# Editing a nanobody against a bacterial acylphosphatase

The nanobody in this tutorial covers a patch of a bacterial acylphosphatase made up of a glycine-rich loop, the start of the helix that follows it, and the end of the chain, where a strand leads to a terminal phenylalanine. All structures and binding effects described here are computed predictions, and none was measured in a laboratory.

Target sequence: MMKKISIQVFGRVQGVGFRYFVQEQAVRLGINGEVRNESDGTVLIHAQASADAMVKFISLVEKGPSFSRVSHLVKQDLQNDIEYTDFQITF

Starting nanobody: QVQLQESGGGLVEAGGSLRLSCLGSGLVFLLQPMGWFRQAPGKEREFVASINLSDGKTNYADSVKGRFTISRDNAKNTVYLQMSSLKPEDTAVYYCAGAHIYRNNVWGQGTQVTVSS

Predicted structure:
Amino acid sequence: MMKKISIQVFGRVQGVGFRYFVQEQAVRLGINGEVRNESDGTVLIHAQASADAMVKFISLVEKGPSFSRVSHLVKQDLQNDIEYTDFQITF
Amino acid sequence: QVQLQESGGGLVEAGGSLRLSCLGSGLVFLLQPMGWFRQAPGKEREFVASINLSDGKTNYADSVKGRFTISRDNAKNTVYLQMSSLKPEDTAVYYCAGAHIYRNNVWGQGTQVTVSS
Repeated sequence: MMKKISIQVFGRVQGVGFRYFVQEQAVRLGINGEVRNESDGTVLIHAQASADAMVKFISLVEKGPSFSRVSHLVKQDLQNDIEYTDFQITF
Repeated sequence: QVQLQESGGGLVEAGGSLRLSCLGSGLVFLLQPMGWFRQAPGKEREFVASINLSDGKTNYADSVKGRFTISRDNAKNTVYLQMSSLKPEDTAVYYCAGAHIYRNNVWGQGTQVTVSS
């Protein structure tokens, strides 16, 4: 079953290569969606994947790249009309 | 490091066209995607268009679809915004932006576009 979720990432997560890290992991796992920096200092991810791939992806996001410090995630079901076909860094 | 500089802004009549340029200097290959935002007086900065450097995929705000075209010349480290069918509502300061793979987004200083009726 395909899941589509929003993941808001809190912590020292901007300016540390987080978006690139997320894109790399998403491509490796076959996850579609997007990632961007938000003005409140968070990183916002929209991810579309099977439940199994989503669990693996979330685990990698919680770890983050070497210079990051993820404090917590806020996850929500995502109900938009977008069908993601790749994984992109966006604005 | 990496710097962005916009050019090509000016005064143009409604219905007219204008091409903005964004010249990158320094380690421009660290920016992905690149794009344009705009800010009218008293309003928040809003997304206009972006281009992904690896596959050329473009995205546009609904308000500019069919009128604006974003493109890139890799040899010149330049991103363009071709604006046509301009409306007074397009009047704004236009900012070039790049998503830096290691750091926060990079912004240019802005170029004024004024569309007279």

Residues are numbered sequentially along each chain, not by an antibody scheme. At the start, binder residues P33, F37, F47, S50, A97 and A99 surround the target's F91. The binder's CDR2 loop meets target D86 and Q88, while CDR3 runs along target G17, R19 and Y20. Each variant is made from the best design so far, the incumbent, and compared with it.

1. What does K57→R do in CDR2? The variant ranks higher and becomes the incumbent. The lysine only grazes target D86 and Q88, whereas arginine forms a salt bridge with D86 and rests against Q88. Its broad charged tip probably reaches them better, outweighing the loss of binder D55's hydrogen bond to Q88.

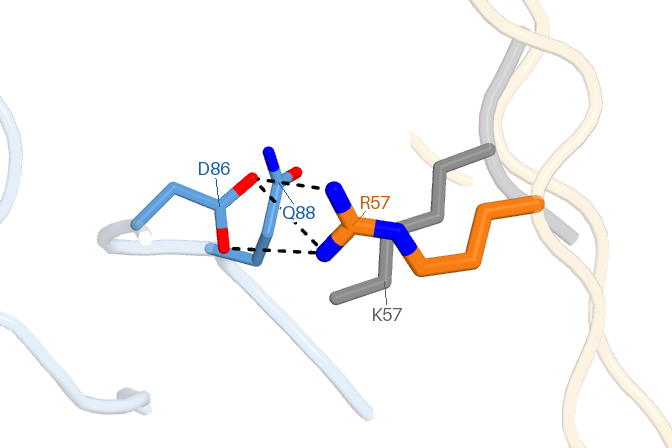
K57→R beside target D86 and Q88, with the old side chain gray, the new one orange and the target's residues blue. These views use one predicted model apiece and draw its polar contacts as dashes; the text counts only contacts that most of the models share.

2. How does a ring fare at the same spot, with R57→Y? Predicted binding is far weaker, and R57 stays. No reliable pose emerges, but tyrosine has no positive charge to offer target D86, which is a plausible cause.

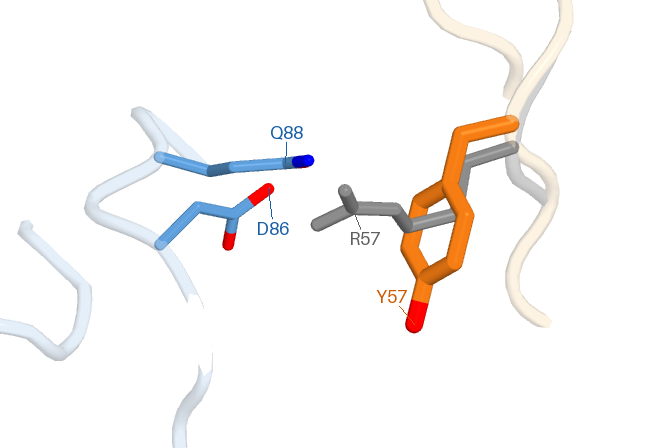
R57→Y with target D86 and Q88.

3. What follows from A97→V, at the base of CDR3? Predicted binding is stronger, and V97 is carried forward. Both side chains touch target F91, so valine's extra methyl groups may simply fill the space beside the ring more snugly.

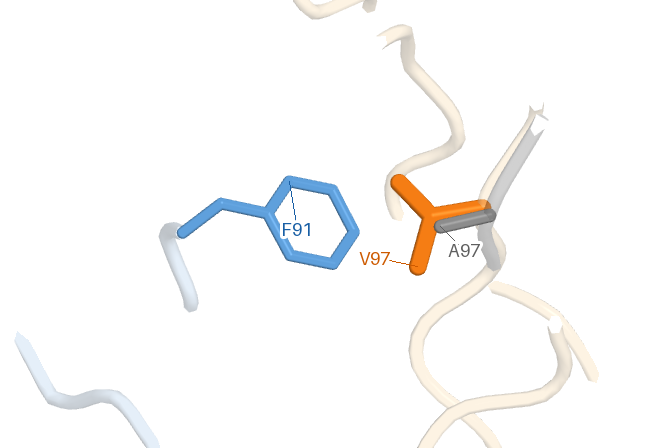
A97→V with target F91.

4. What happens when P33→D puts an acid in CDR1? The variant ranks far lower and is dropped. The proline lies against target I89 and F91, while the aspartate variant cannot be placed with confidence. A charge is probably costly against those hydrophobic side chains.

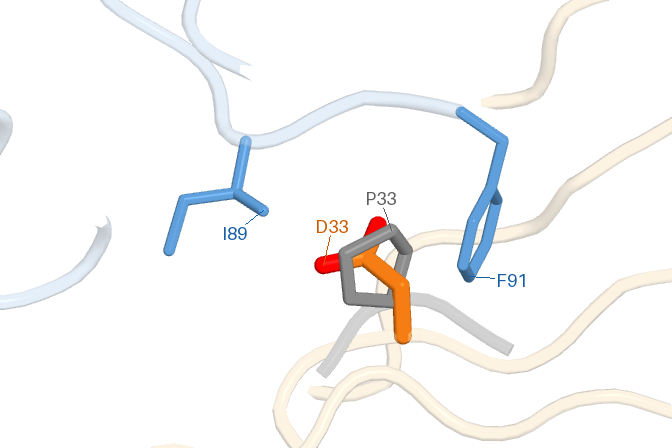
P33→D overlaid on the earlier pose, with target I89 and F91.

5. How does A99→W in CDR3 compare? It ranks far lower, so A99 remains. Alanine contacts target F91, and with tryptophan the complex has no dependable pose. The large ring likely claims space that F91 needs.

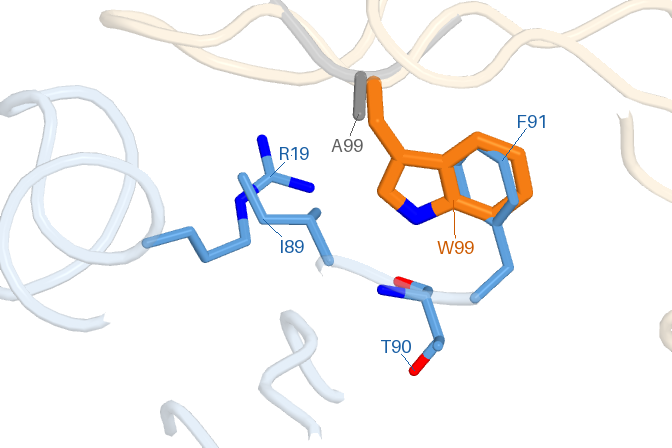
A99→W overlaid on the earlier pose, with target R19, I89, T90 and F91.

6. And tryptophan two residues earlier, V97→W? Predicted binding is much weaker, and the incumbent stands. Valine's contact with target F91 gives way to an uncertain pose, suggesting that this position has room for only modest growth beyond alanine.

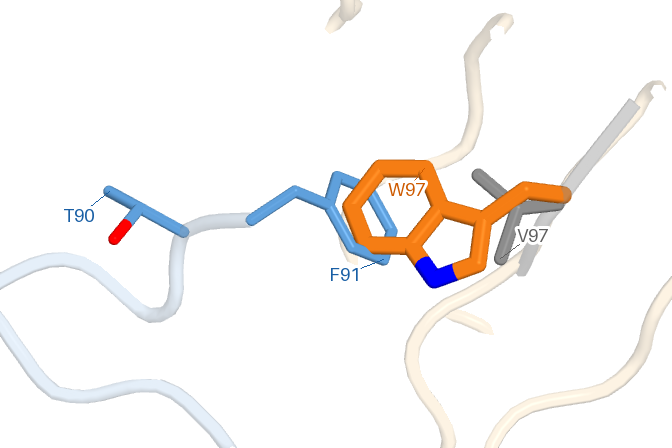
V97→W overlaid on the earlier pose, with target T90 and F91.

7. What does a flexible, charged side chain do, in A99→K? The variant ranks lower and is set aside. Where alanine touches target F91, lysine, in a different binding pose, lies against target F67 and hydrogen-bonds to the backbone of S66 and S68. Presumably it fits poorly beside F91, and the new contacts do not make up for that.

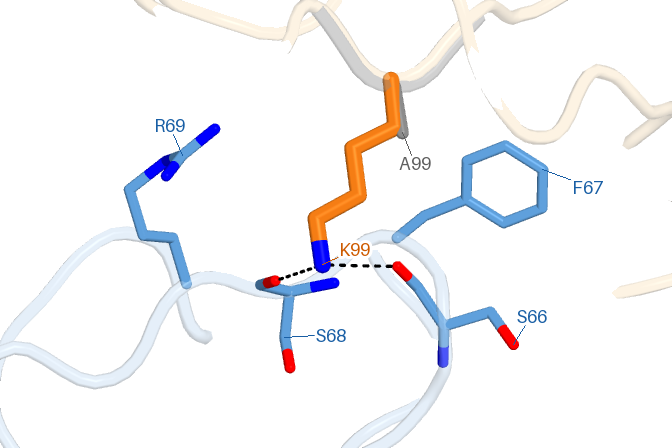
A99→K with target S66, F67, S68 and R69, the old binder overlaid on the new pose.

8. What comes of replacing glycines in CDR1 and CDR3 together, with G35→M/G98→L? Predicted binding is far weaker, and both glycines stay. Each just brushes target F91, and the variant has no trustworthy pose. The added bulk may crowd the pocket or disturb the nanobody's fold, but neither edit can be blamed alone.

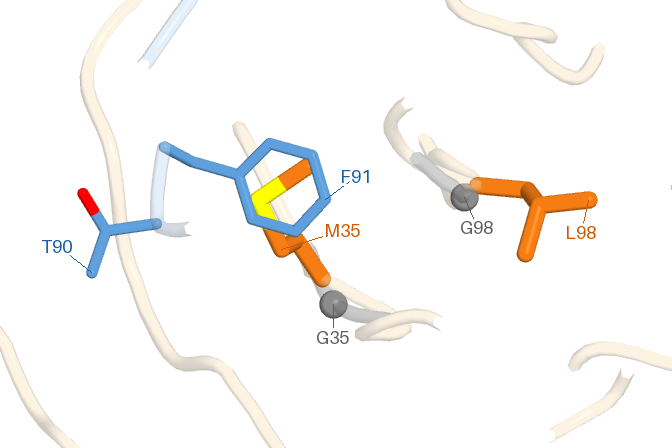
G35→M/G98→L overlaid on the earlier pose, with target T90 and F91.

9. Where does N105→Y, late in CDR3, rank? Far lower than the incumbent, which keeps N105. Asparagine hydrogen-bonds to target R19, while tyrosine instead leans on target N37 and F91. The added packing appears to be a poor trade for that polar link to the helix.

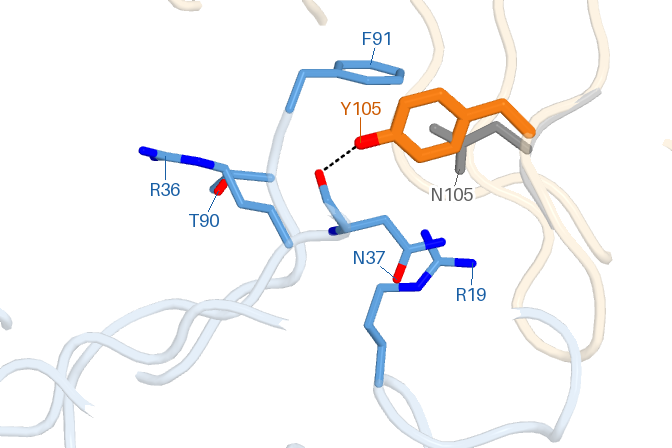
N105→Y with target R19, R36, N37, T90 and F91.

10. Does it matter if N52→S shortens a polar side chain in CDR2? Predicted binding is weaker, so N52 is retained. Both residues hydrogen-bond to target Q88, and the contacts leave the difference unexplained.

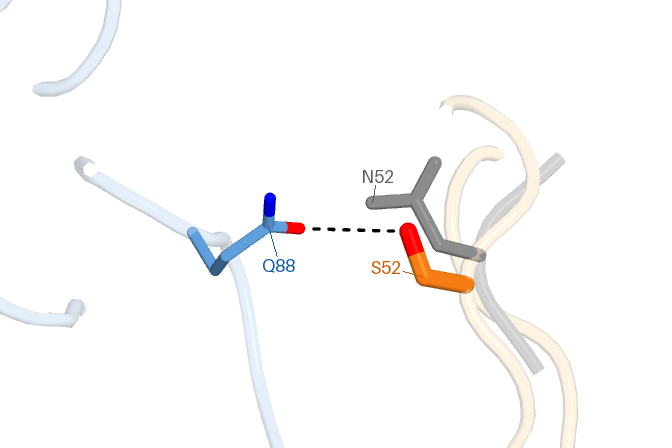
N52→S with target Q88.

11. What about a positive charge in CDR1, P33→K? This variant ranks far lower and is discarded. Lysine still touches target F91, but exchanges proline's packing on target I89 for a hydrogen bond to that residue's backbone. Binder Q32 and N104 also gain hydrogen bonds, to target Q23 and N37 respectively. As with aspartate, the cost of a charge in a hydrophobic spot seems to dominate.

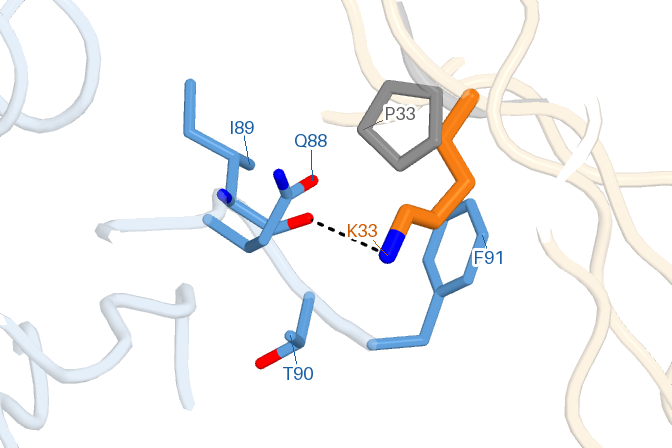
P33→K with target Q88, I89, T90 and F91.

12. What is the effect of Y102→I, in the middle of CDR3? The ranking is about the same, and the incumbent keeps Y102. The backbone-to-backbone hydrogen bond with target G17 persists, joined by one to target V16, and binder N104 gains a bond to target N37. A position that binds through its main chain may care little about this change of side chain.

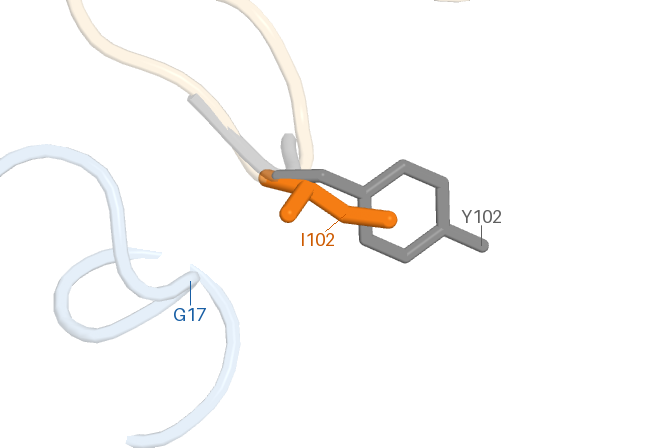
Y102→I with target G17.

13. How does the pair P33→A/R103→D, in CDR1 and CDR3, turn out? It ranks higher, and both edits enter the incumbent. Alanine keeps the contact with target F91 but gives up I89. Binder Q32 now lies against I89 and hydrogen-bonds to target Q23, and binder N52 settles against target Q88. Position 103 keeps its backbone hydrogen bond to target R19. Alanine may let CDR1 sit better, and an acid may suit the neighborhood of R19, but no variant separates the two effects.

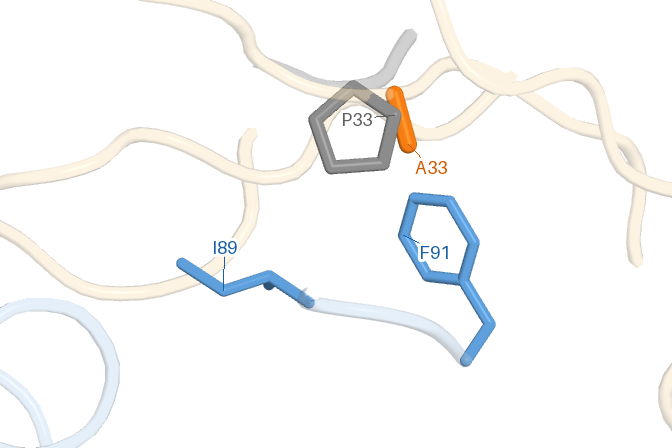
P33→A with target I89 and F91.

14. What does the smaller, more polar side chain of I101→T bring to CDR3? Stronger predicted binding, which makes this variant the incumbent. By this stage isoleucine only skims target G17 and Y20, whereas threonine sits against Y20, and binder R57 gains a hydrogen bond to target Q88. The smaller residue perhaps lets the loop fit more closely to the helix.

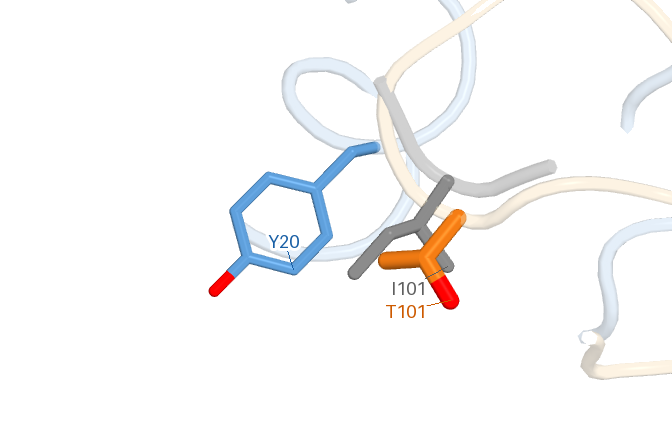
I101→T with target Y20.

15. What if CDR2 and CDR3 each take a hydrophobic residue, in S50→I/D103→L? The variant ranks far lower, and neither edit is kept. Isoleucine adds target T90 to serine's contact with F91, and leucine preserves the backbone bond to target R19. However, the pose shifts: binder A33 and N105 lose touch with F91, and R57 loses its hydrogen bond to target Q88. Crowding at position 50 could be responsible, though the leucine may contribute too.

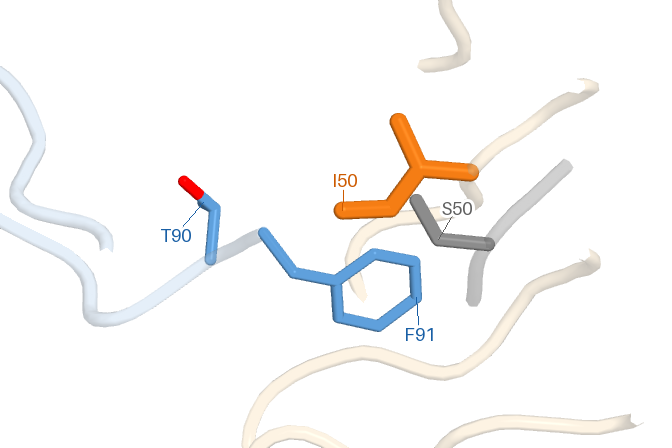
S50→I with target T90 and F91.

16. How does the polar edit S50→Q fare on its own? Predicted binding is weaker, leaving S50 in place. Glutamine touches target F91 as serine does, and also reaches T90 and hydrogen-bonds to the F91 backbone. Yet binder R57 loses its bond to target Q88, so the longer side chain may gain its contacts at a neighbor's expense.

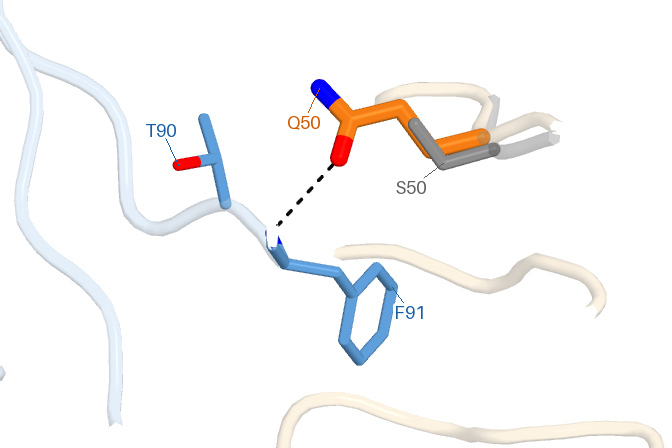
S50→Q with target T90 and F91.

17. What difference does one more carbon make, in V97→L? The variant ranks far lower, and V97 stays. Leucine contacts target F91 just as valine does, while the hydrogen bond from binder R57 to target Q88 disappears. The contacts hardly account for so large a drop, but with alanine, leucine and tryptophan all behind valine, a tight requirement for size and shape seems likely.

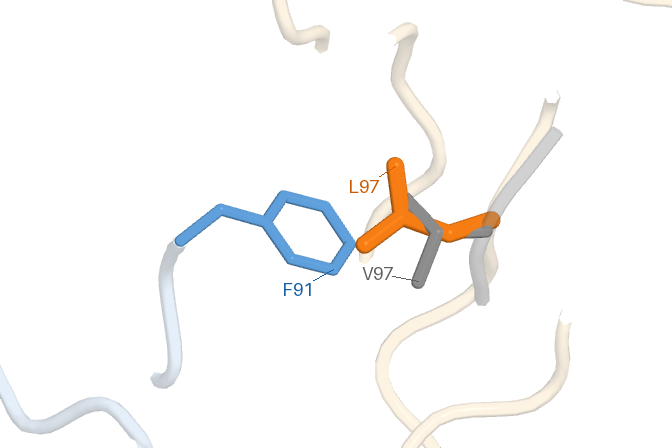
V97→L with target F91.

The best design overall carries P33→A/K57→R/A97→V/I101→T/R103→D. It ranks far higher than the starting nanobody, and its interface is predicted with confidence.

Final nanobody: QVQLQESGGGLVEAGGSLRLSCLGSGLVFLLQAMGWFRQAPGKEREFVASINLSDGRTNYADSVKGRFTISRDNAKNTVYLQMSSLKPEDTAVYYCVGAHTYDNNVWGQGTQVTVSS

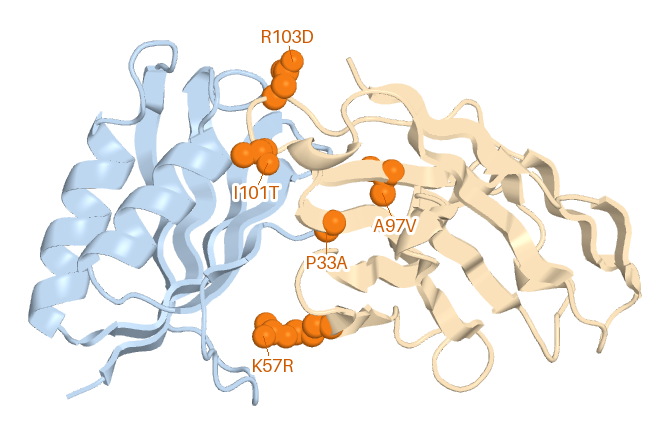
The whole final complex, with the target pale blue, the binder pale orange and the side chains that differ from the start as orange spheres.

The predictions favor a binder that encloses target F91 in a close-fitting, uncharged pocket, built from the framework's aromatic F37 and F47, the small A33, S50 and A99, and valine at 97. Beside the pocket, they favor arginine at 57 for target D86 and Q88, and asparagine at 52 for Q88, while binder Q32 meets target Q23 and I89.

Along the target's loop and helix, they favor threonine at 101 against target Y20 and asparagine at 105 for target R19. Binder positions 100, 102 and 103 hydrogen-bond through their backbone. Tyrosine and isoleucine serve about equally at 102, and aspartate at 103 is supported only together with A33. The things to avoid are a charge at 33, large side chains at 50 or 99, anything bigger than valine at 97, bulk at 35 and 98 together, and tyrosine in place of R57 or N105.